# A nanobody against a bacterial DUF1801 protein

Target, a bacterial DUF1801 domain-containing protein: MVKETDTYYLNISEPNRCTLLALRDVILDLDETIIEFLKHKIPCFEYGGKVFCYLWIDKETNKPCILMQEGKKLNHLDLEKTKHKQIEIFRINPNEDLPIKKIISVLNTGLEFLKKE

Starting nanobody: QVQLQESGGGLVQPGGSLRLSCAASGFPFILYAMSWVRQAPGEGREWVSYIRSGGRSKYYADSVKGRFTIARDNVKNTLYLLMDSLKSDDTAVYYCARHTQSTKRSQLLEGADVWGQGTQVTVSS

Here is the predicted structure of the unmutated complex.
């Protein structure tokens, strides 16, 4: 049976699809209890019943992005501010190697924040 | 039809190398995690290696760490197992197997839903 998230990734063109699937790998490896589902029509990842992050393609730049739900509270140097009250964004260039150390740093900071709440 | 077809097995001396391939067809390969599993004569199946759909997350059984490398080509829909420093204990039929991304590492044998027919690897002096 094809999950709704599978349909989402199938409809994304390369190179963005490959990049999103690599990011999905990294997120799911952080903790076996993280679950993925569609929310607001994009992949959403939850930890302990709380939204952790989303994967998203910014239509204006056509870049893959990680949306950190509690981004403003993390004060992470690699996150960009948005107009949203809490969400901050990490933008990725799909034509370059993934900045994996920065990505893991952002994600771990967010996950540790959720564990303290 | 959903199909996995292994190839690349053979007879090799200890210390030798082989590359196994698994051609996938009939399903969207890029969405599925994949494993290699082996079965020696008279024994149960042993999980060998696992790779998530994105190709980034790779895991190995302790018995093969540092000697085997799993890889996938999501354009050619092909899974690989590069085997170096082969030992007689590596003699087995090697199967590729398909999983969903939600399959936990502790459940890789039970969580596989599609299996190939296997390829024989024999390590003999």
């Amino acid at each position: 049976m094809v999950k709704e998230t599978d349909t989402y990734y199938l409809n994304i063109s390369e190179p963005n699809r490959c990049t999103l699937l690599a990011l999905r790998d990294v997120i799911l490896d952080l903790d076996e209890t993280i679950i993925e589902f569609l929310k607001h029509k994009i992949p959403c990842f939850e930890y302990g019943g709380k939204v952790f992050c989303y994967l998203w393609i910014d239509k204006e730049t056509n870049k893959p992005c990680i949306l950190m739900q509690e981004g403003k509270k993390l004060n992470h140097l690699d996150l960009e501010k948005t107009k949203h009250k809490q969400i901050e964004i990490f933008r990725i260039n799909p034509n370059e190697d993934l900045p994996i150390k920065k990505i893991i740093s952002v994600l771990n900071t967010g996950l540790e924040f959720l564990k303290k709440e | 039809q959903v199909q996995l077809q292994e190839s690349g097995g053979g007879l090799v001396q200890p210390g030798g190398s082989l590359r196994l391939s698994c051609a996938a067809s009939g399903f969207p390969f890029i969405l599925y995690a994949m494993s290699w599993v082996r079965q020696a004569p008279g024994e149960g199946r042993e999980w060998v290696s696992y790779i998530r759909s994105g190709g980034r997350s790779k895991y190995y059984a302790d018995s093969v760490k540092g000697r085997f490398t799993i890889a996938r080509d999501n354009v050619k829909n092909t899974l690989y197992l590069l085997m170096d420093s082969l030992k007689s204990d590596d003699t087995a039929v090697y199967y590729c197997a398909r999983h969903t991304q939600s399959t936990k590492r502790s459940q890789l044998l039970e969580g596989a839903d599609v299996w190939g027919q296997g390829t024989q690897v024999t390590v003999s002096s």

The site was largely helical. The nanobody's CDR1 lay against target Asp6, Leu10 and Arg17, its CDR2 gathered around the acidic pair Asp25 and Asp29, and its CDR3 reached Arg24 and Leu28. Numbering is sequential along each chain, and all mutations were in the binder.

Structures and binding changes alike came from computer prediction, with nothing measured in the lab.

## CDR1 and the CDR2 turn

The first mutation, L31I, replaced a CDR1 leucine resting on target Asp6 and Leu10. The variant was predicted to be better able to bind, and it became the working design. Ile31 kept both contacts and added target Val2, so branching nearer the backbone probably suited this patch.

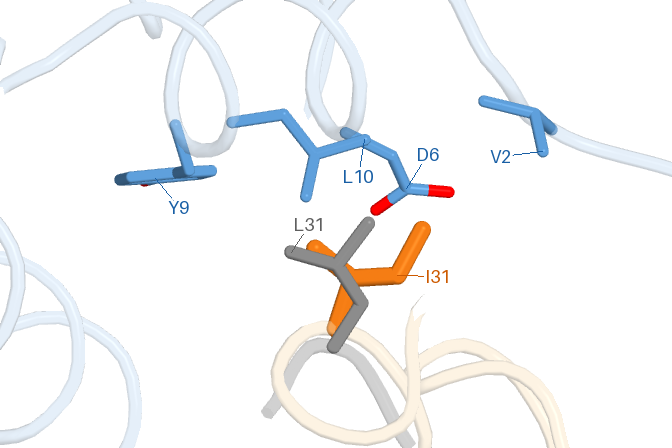
L31I beside target Val2, Asp6, Tyr9 and Leu10, with the old side chain gray, the new one orange and target residues blue. Here and below, any dashes link polar atoms that lie close in one sampled model; only those that persist from model to model count as bonds in the text.

G55Y put an aromatic ring on a CDR2 glycine that made a backbone hydrogen bond to target Asp25. The working design remained by far the better predicted binder. The variant could not be placed reliably on the target, perhaps because the turn had no room for the ring.

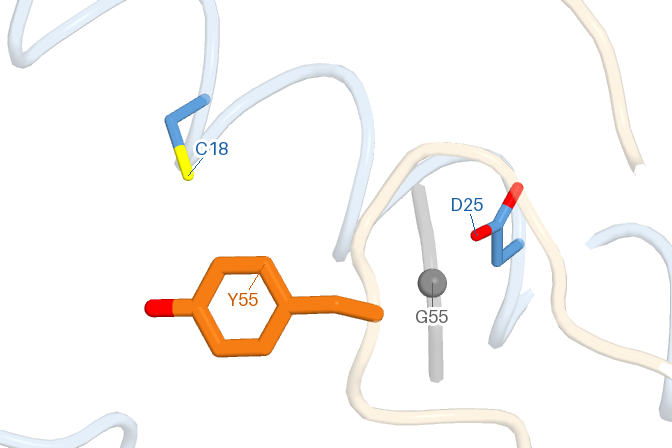
G55Y with target Cys18 and Asp25.

S53N enlarged a CDR2 serine that only grazed target Leu21, Arg24 and Asp25. Predicted affinity fell sharply, and serine stayed. No trustworthy binding arrangement emerged, so crowding by the larger amide was only a guess.

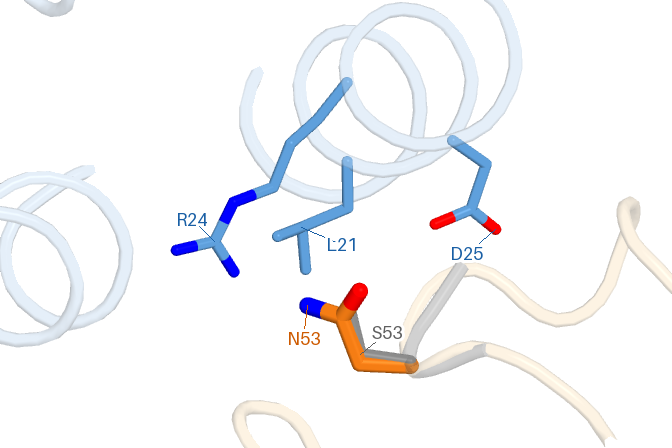
S53N with target Leu21, Arg24 and Asp25.

## CDR3 and the target's loops

T100D introduced an acid in CDR3, where threonine had made no consistent contact. Binding was expected to be stronger than the working design's, and the mutation was carried forward. Asp100 formed a salt bridge with target Lys3, which apparently outweighed the like charge of target Asp6 nearby.

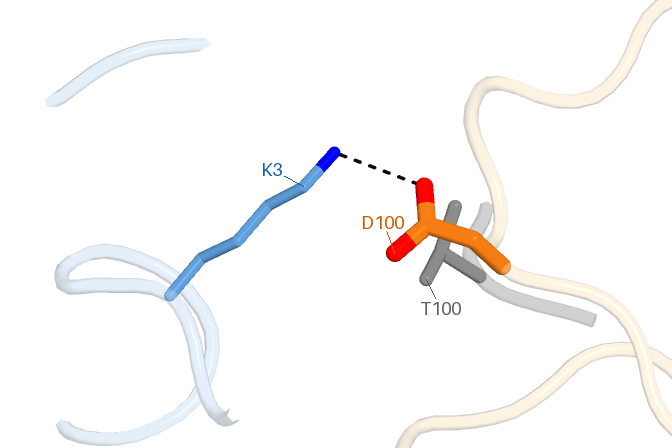
T100D with target Lys3.

K104N neutralized a CDR3 lysine that brushed target Glu32. The model left this variant less able to bind, so it was set aside. Asn104 still skimmed Glu32, while binder Tyr59 lost its packing against target Asp29. The lysine may have supplied a longer-range attraction to this acidic surface.

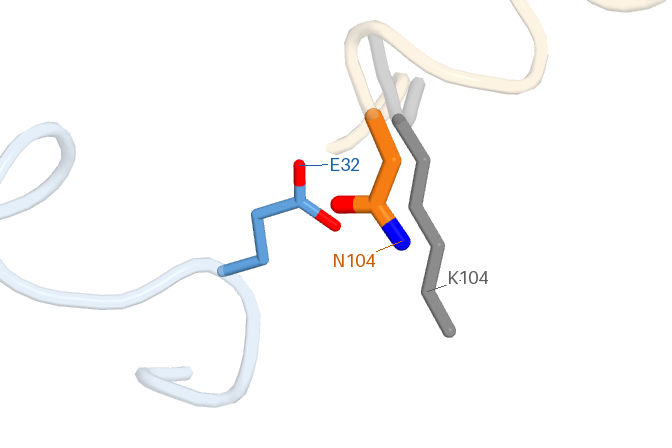
K104N with target Glu32.

## Along the acidic helix and across to CDR1

G55V placed a small branched side chain on the glycine hydrogen-bonded to target Asp25. It matched the working design in predicted binding and was not adopted. Val55 preserved the backbone bond. Binder Asp100 gained packing against target Lys3 while binder Ile30 lost target Leu10 and Arg17, changes that may have offset each other.

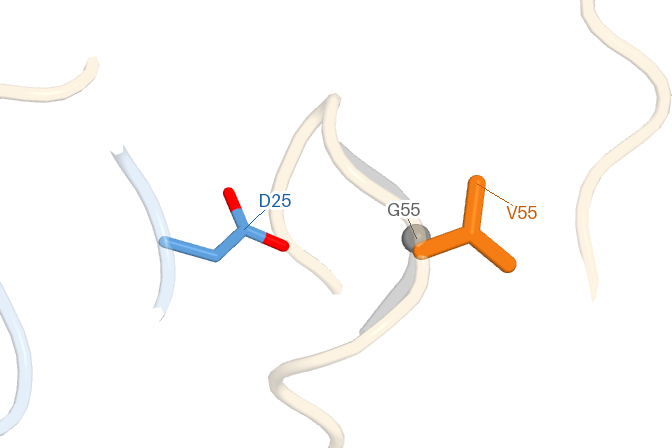
G55V with target Asp25.

R56I replaced a CDR2 arginine that lay against target Asp25 and Ile100, with a backbone hydrogen bond to Asp25. Computed affinity rose, and the mutation joined L31I and T100D in the working design. Ile56 kept both interactions with Asp25 and touched target Ala22 instead of Ile100. A compact nonpolar side chain probably fitted beside that alanine better than a long, charged one.

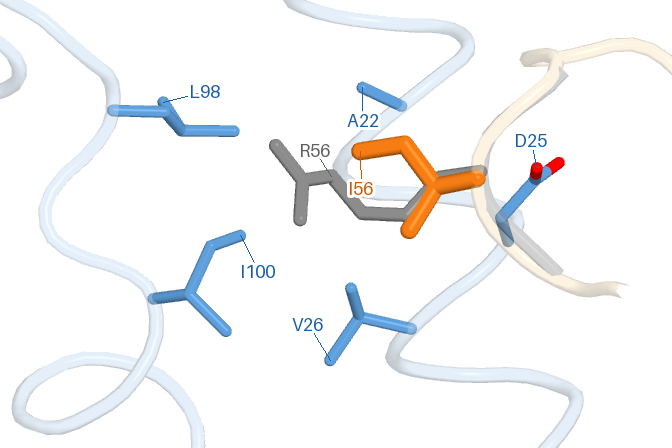
R56I with target Ala22, Asp25, Val26, Leu98 and Ile100.

The next design paired I31V with Y59K. Binder Ile31 had touched target Val2, Asp6 and Leu10, while Tyr59 in CDR2 had leaned on target Asp29 and hydrogen-bonded to it. Expected binding was stronger than the working design's, and both mutations were kept.

Val31 held Asp6 and Leu10 and made a backbone hydrogen bond to target Arg24, leaving Val2 to binder Pro28. Lys59 formed a salt bridge with Asp29, although binder Ser57 lost a hydrogen bond to the backbone of target Asp25. Either charge pairing or a better-seated CDR1 could have helped, but neither mutation was tested alone.

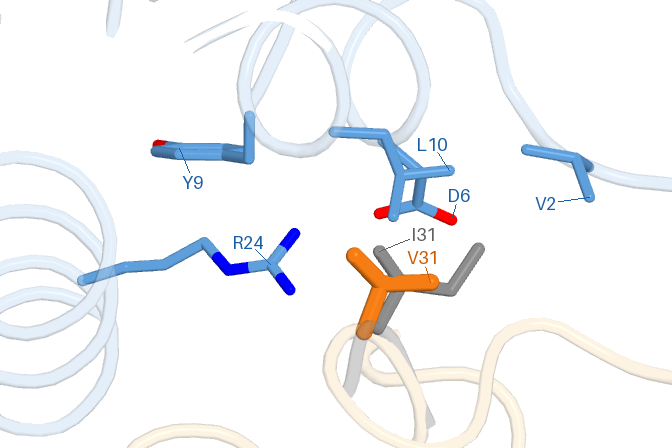
I31V with target Val2, Asp6, Tyr9, Leu10 and Arg24.

G55R added a positive charge at the glycine whose backbone engaged target Asp25. This variant was predicted to be about as able to bind, and glycine stayed. Arg55 retained the backbone bond without forming a salt bridge, while binder Arg105 gained one to target Asp29. Since valine and arginine were both tolerated, tyrosine's trouble probably lay in its broad, rigid ring.

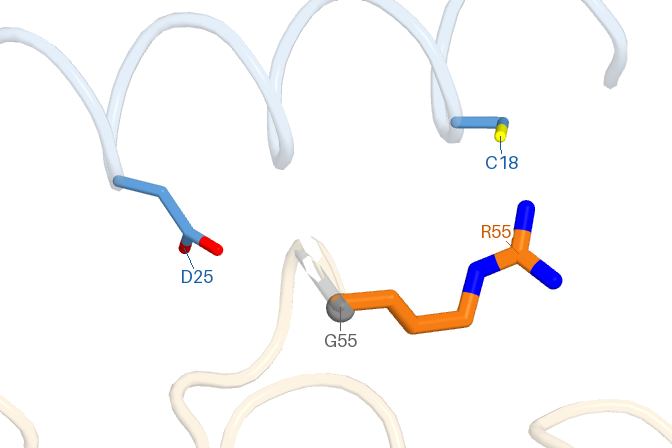
G55R with target Cys18 and Asp25.

R52N shortened a CDR2 arginine that stretched across target Asp25 and Leu28 and formed a salt bridge with Asp29. The working design was the better modelled binder by a wide margin and was retained. Asn52 touched only Asp25, and the salt bridges from binder Lys59 and Asp100 also disappeared. New hydrogen bonds from binder Gln101 and Arg105 did not compensate, suggesting that the arginine's reach and charge helped position the whole interface.

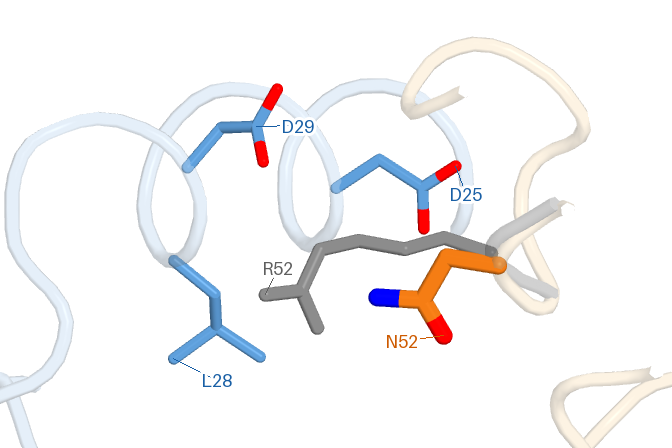
R52N with target Asp25, Leu28 and Asp29.

## The Leu10 patch and its neighbors

V31Y enlarged the valine that sat on target Asp6 and Leu10 and made a backbone hydrogen bond to Arg24. Predicted affinity dropped steeply, so valine remained. Tyr31 touched target Val2 and Asp6 but lost Leu10 and Arg24. Binder Pro28 and Asp100 lost packing, and Lys59 its salt bridge. The ring was probably too bulky to let the loops settle as before.

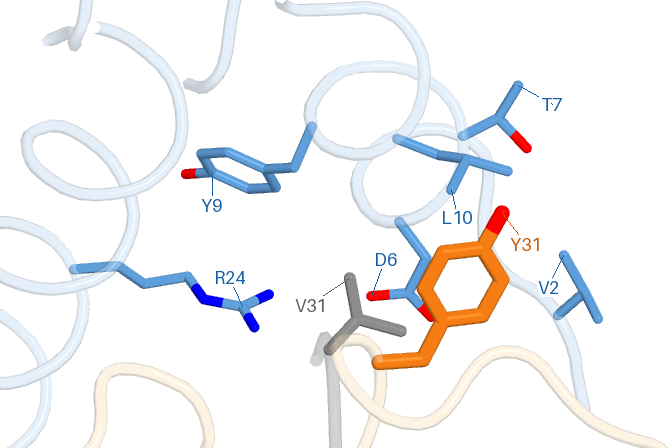
V31Y with target Val2, Asp6, Leu10 and Arg24.

I30L shifted the branch point of a CDR1 residue lying on target Leu10 and Arg17. Binding was expected to be on par with the working design's, and isoleucine was retained. Leu30 touched the same partners, suggesting that either aliphatic shape would serve.

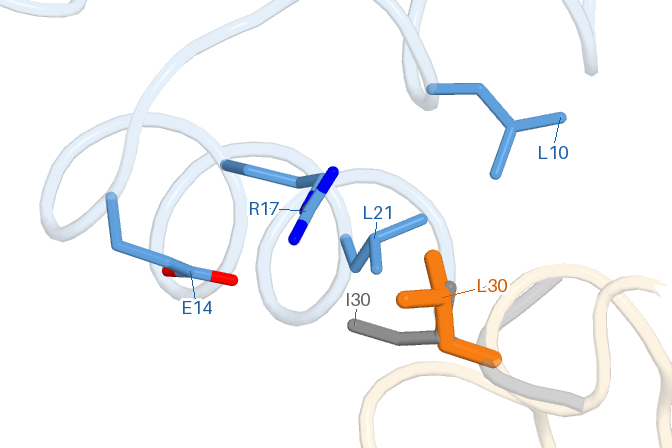
I30L with target Leu10, Glu14, Arg17 and Leu21.

V31N and R52H came together, changing the valine that contacted target Asp6, Leu10 and Arg24 and the arginine that contacted target Asp25, Leu28 and Asp29. The variant was predicted to be far less able to bind and was dropped. Its position on the target was too uncertain to read contacts from. A polar amide beside Leu10 and a shorter, mostly neutral histidine near Asp29 were both plausible liabilities, but their effects could not be separated.

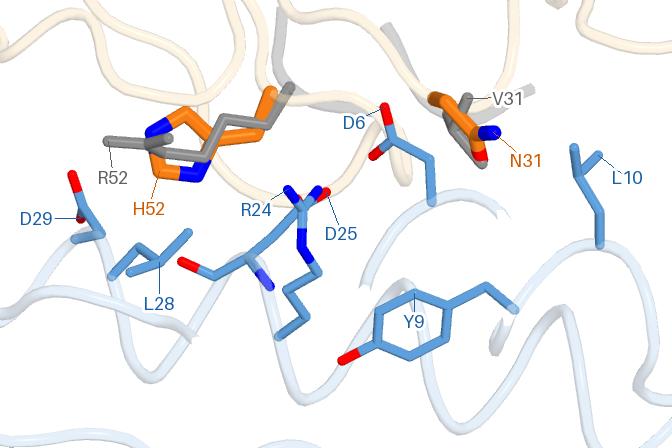
V31N and R52H with target Asp6, Leu10, Arg24, Asp25, Leu28 and Asp29.

## Glu32 and the adjoining helix

R105K exchanged basic side chains at a CDR3 position with a backbone hydrogen bond to target Glu32. In computed binding it matched the working design, which stayed unchanged. Lys105 kept the bond, consistent with a contact that depended little on the side chain.

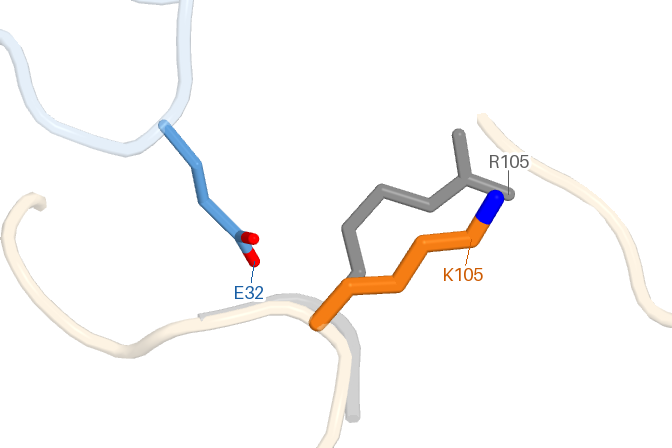
R105K with target Glu32.

I56Y and S57H enlarged adjacent CDR2 residues. Both had rested on target Asp25 and made backbone hydrogen bonds to it, with Ile56 also touching target Ala22 and Ser57 hydrogen-bonding to target Asp29. Predicted affinity was much lower, and the pair was not kept.

Tyr56 added contacts with target Leu98 and Ile100, while His57 held Asp29 but let go of Asp25. Binder Arg52 and Lys59 both lost their salt bridges to Asp29. Those losses probably outweighed the extra packing, though neither mutation could be blamed individually.

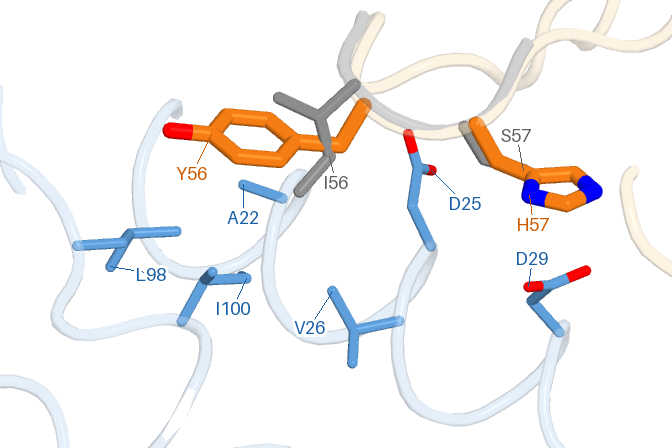
I56Y and S57H with target Ala22, Asp25, Asp29, Leu98 and Ile100.

## The whole interface

The best design carried L31V, R56I, Y59K and T100D, and was predicted to bind far better than the start.

Its sequence: QVQLQESGGGLVQPGGSLRLSCAASGFPFIVYAMSWVRQAPGEGREWVSYIRSGGISKKYADSVKGRFTIARDNVKNTLYLLMDSLKSDDTAVYYCARHDQSTKRSQLLEGADVWGQGTQVTVSS

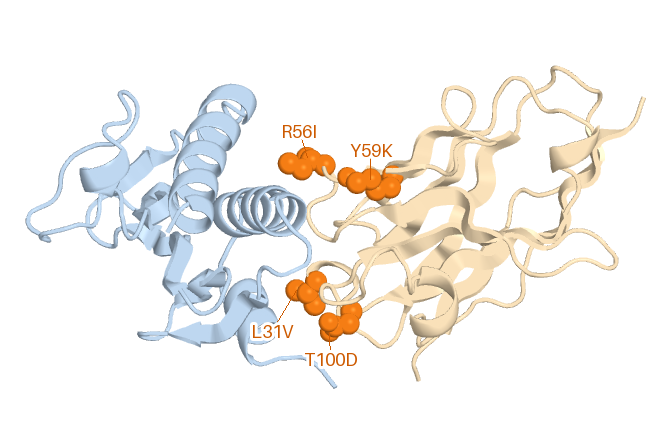
The final complex, with the target pale blue, the binder pale orange and side chains that differ from the start as orange spheres.

The predictions favored a binder centered on target Asp25 and Asp29. CDR2 residues 54 to 57 made backbone hydrogen bonds to Asp25, while binder Arg52, Ser57 and Lys59 converged on Asp29. A long, positive side chain at 52 had the clearest support, whereas lysine at 59 was introduced only as part of a pair.

Around that center, the models preferred compact aliphatic residues at binder position 31, against target Leu10, and at 56, beside target Ala22. They also favored aspartate at 100 to meet target Lys3, lysine at 104 near target Glu32, and a small serine at 53, which hydrogen-bonded to target Arg24 in the best design. Binder positions 30 and 105 tolerated conservative swaps.

The predictions argued against tyrosine at 31 or 55, asparagine at 52, 53 or 104, and rings at 56 and 57 together. Extra contacts elsewhere did not rescue predicted binding in designs that lost the salt bridges to target Asp29.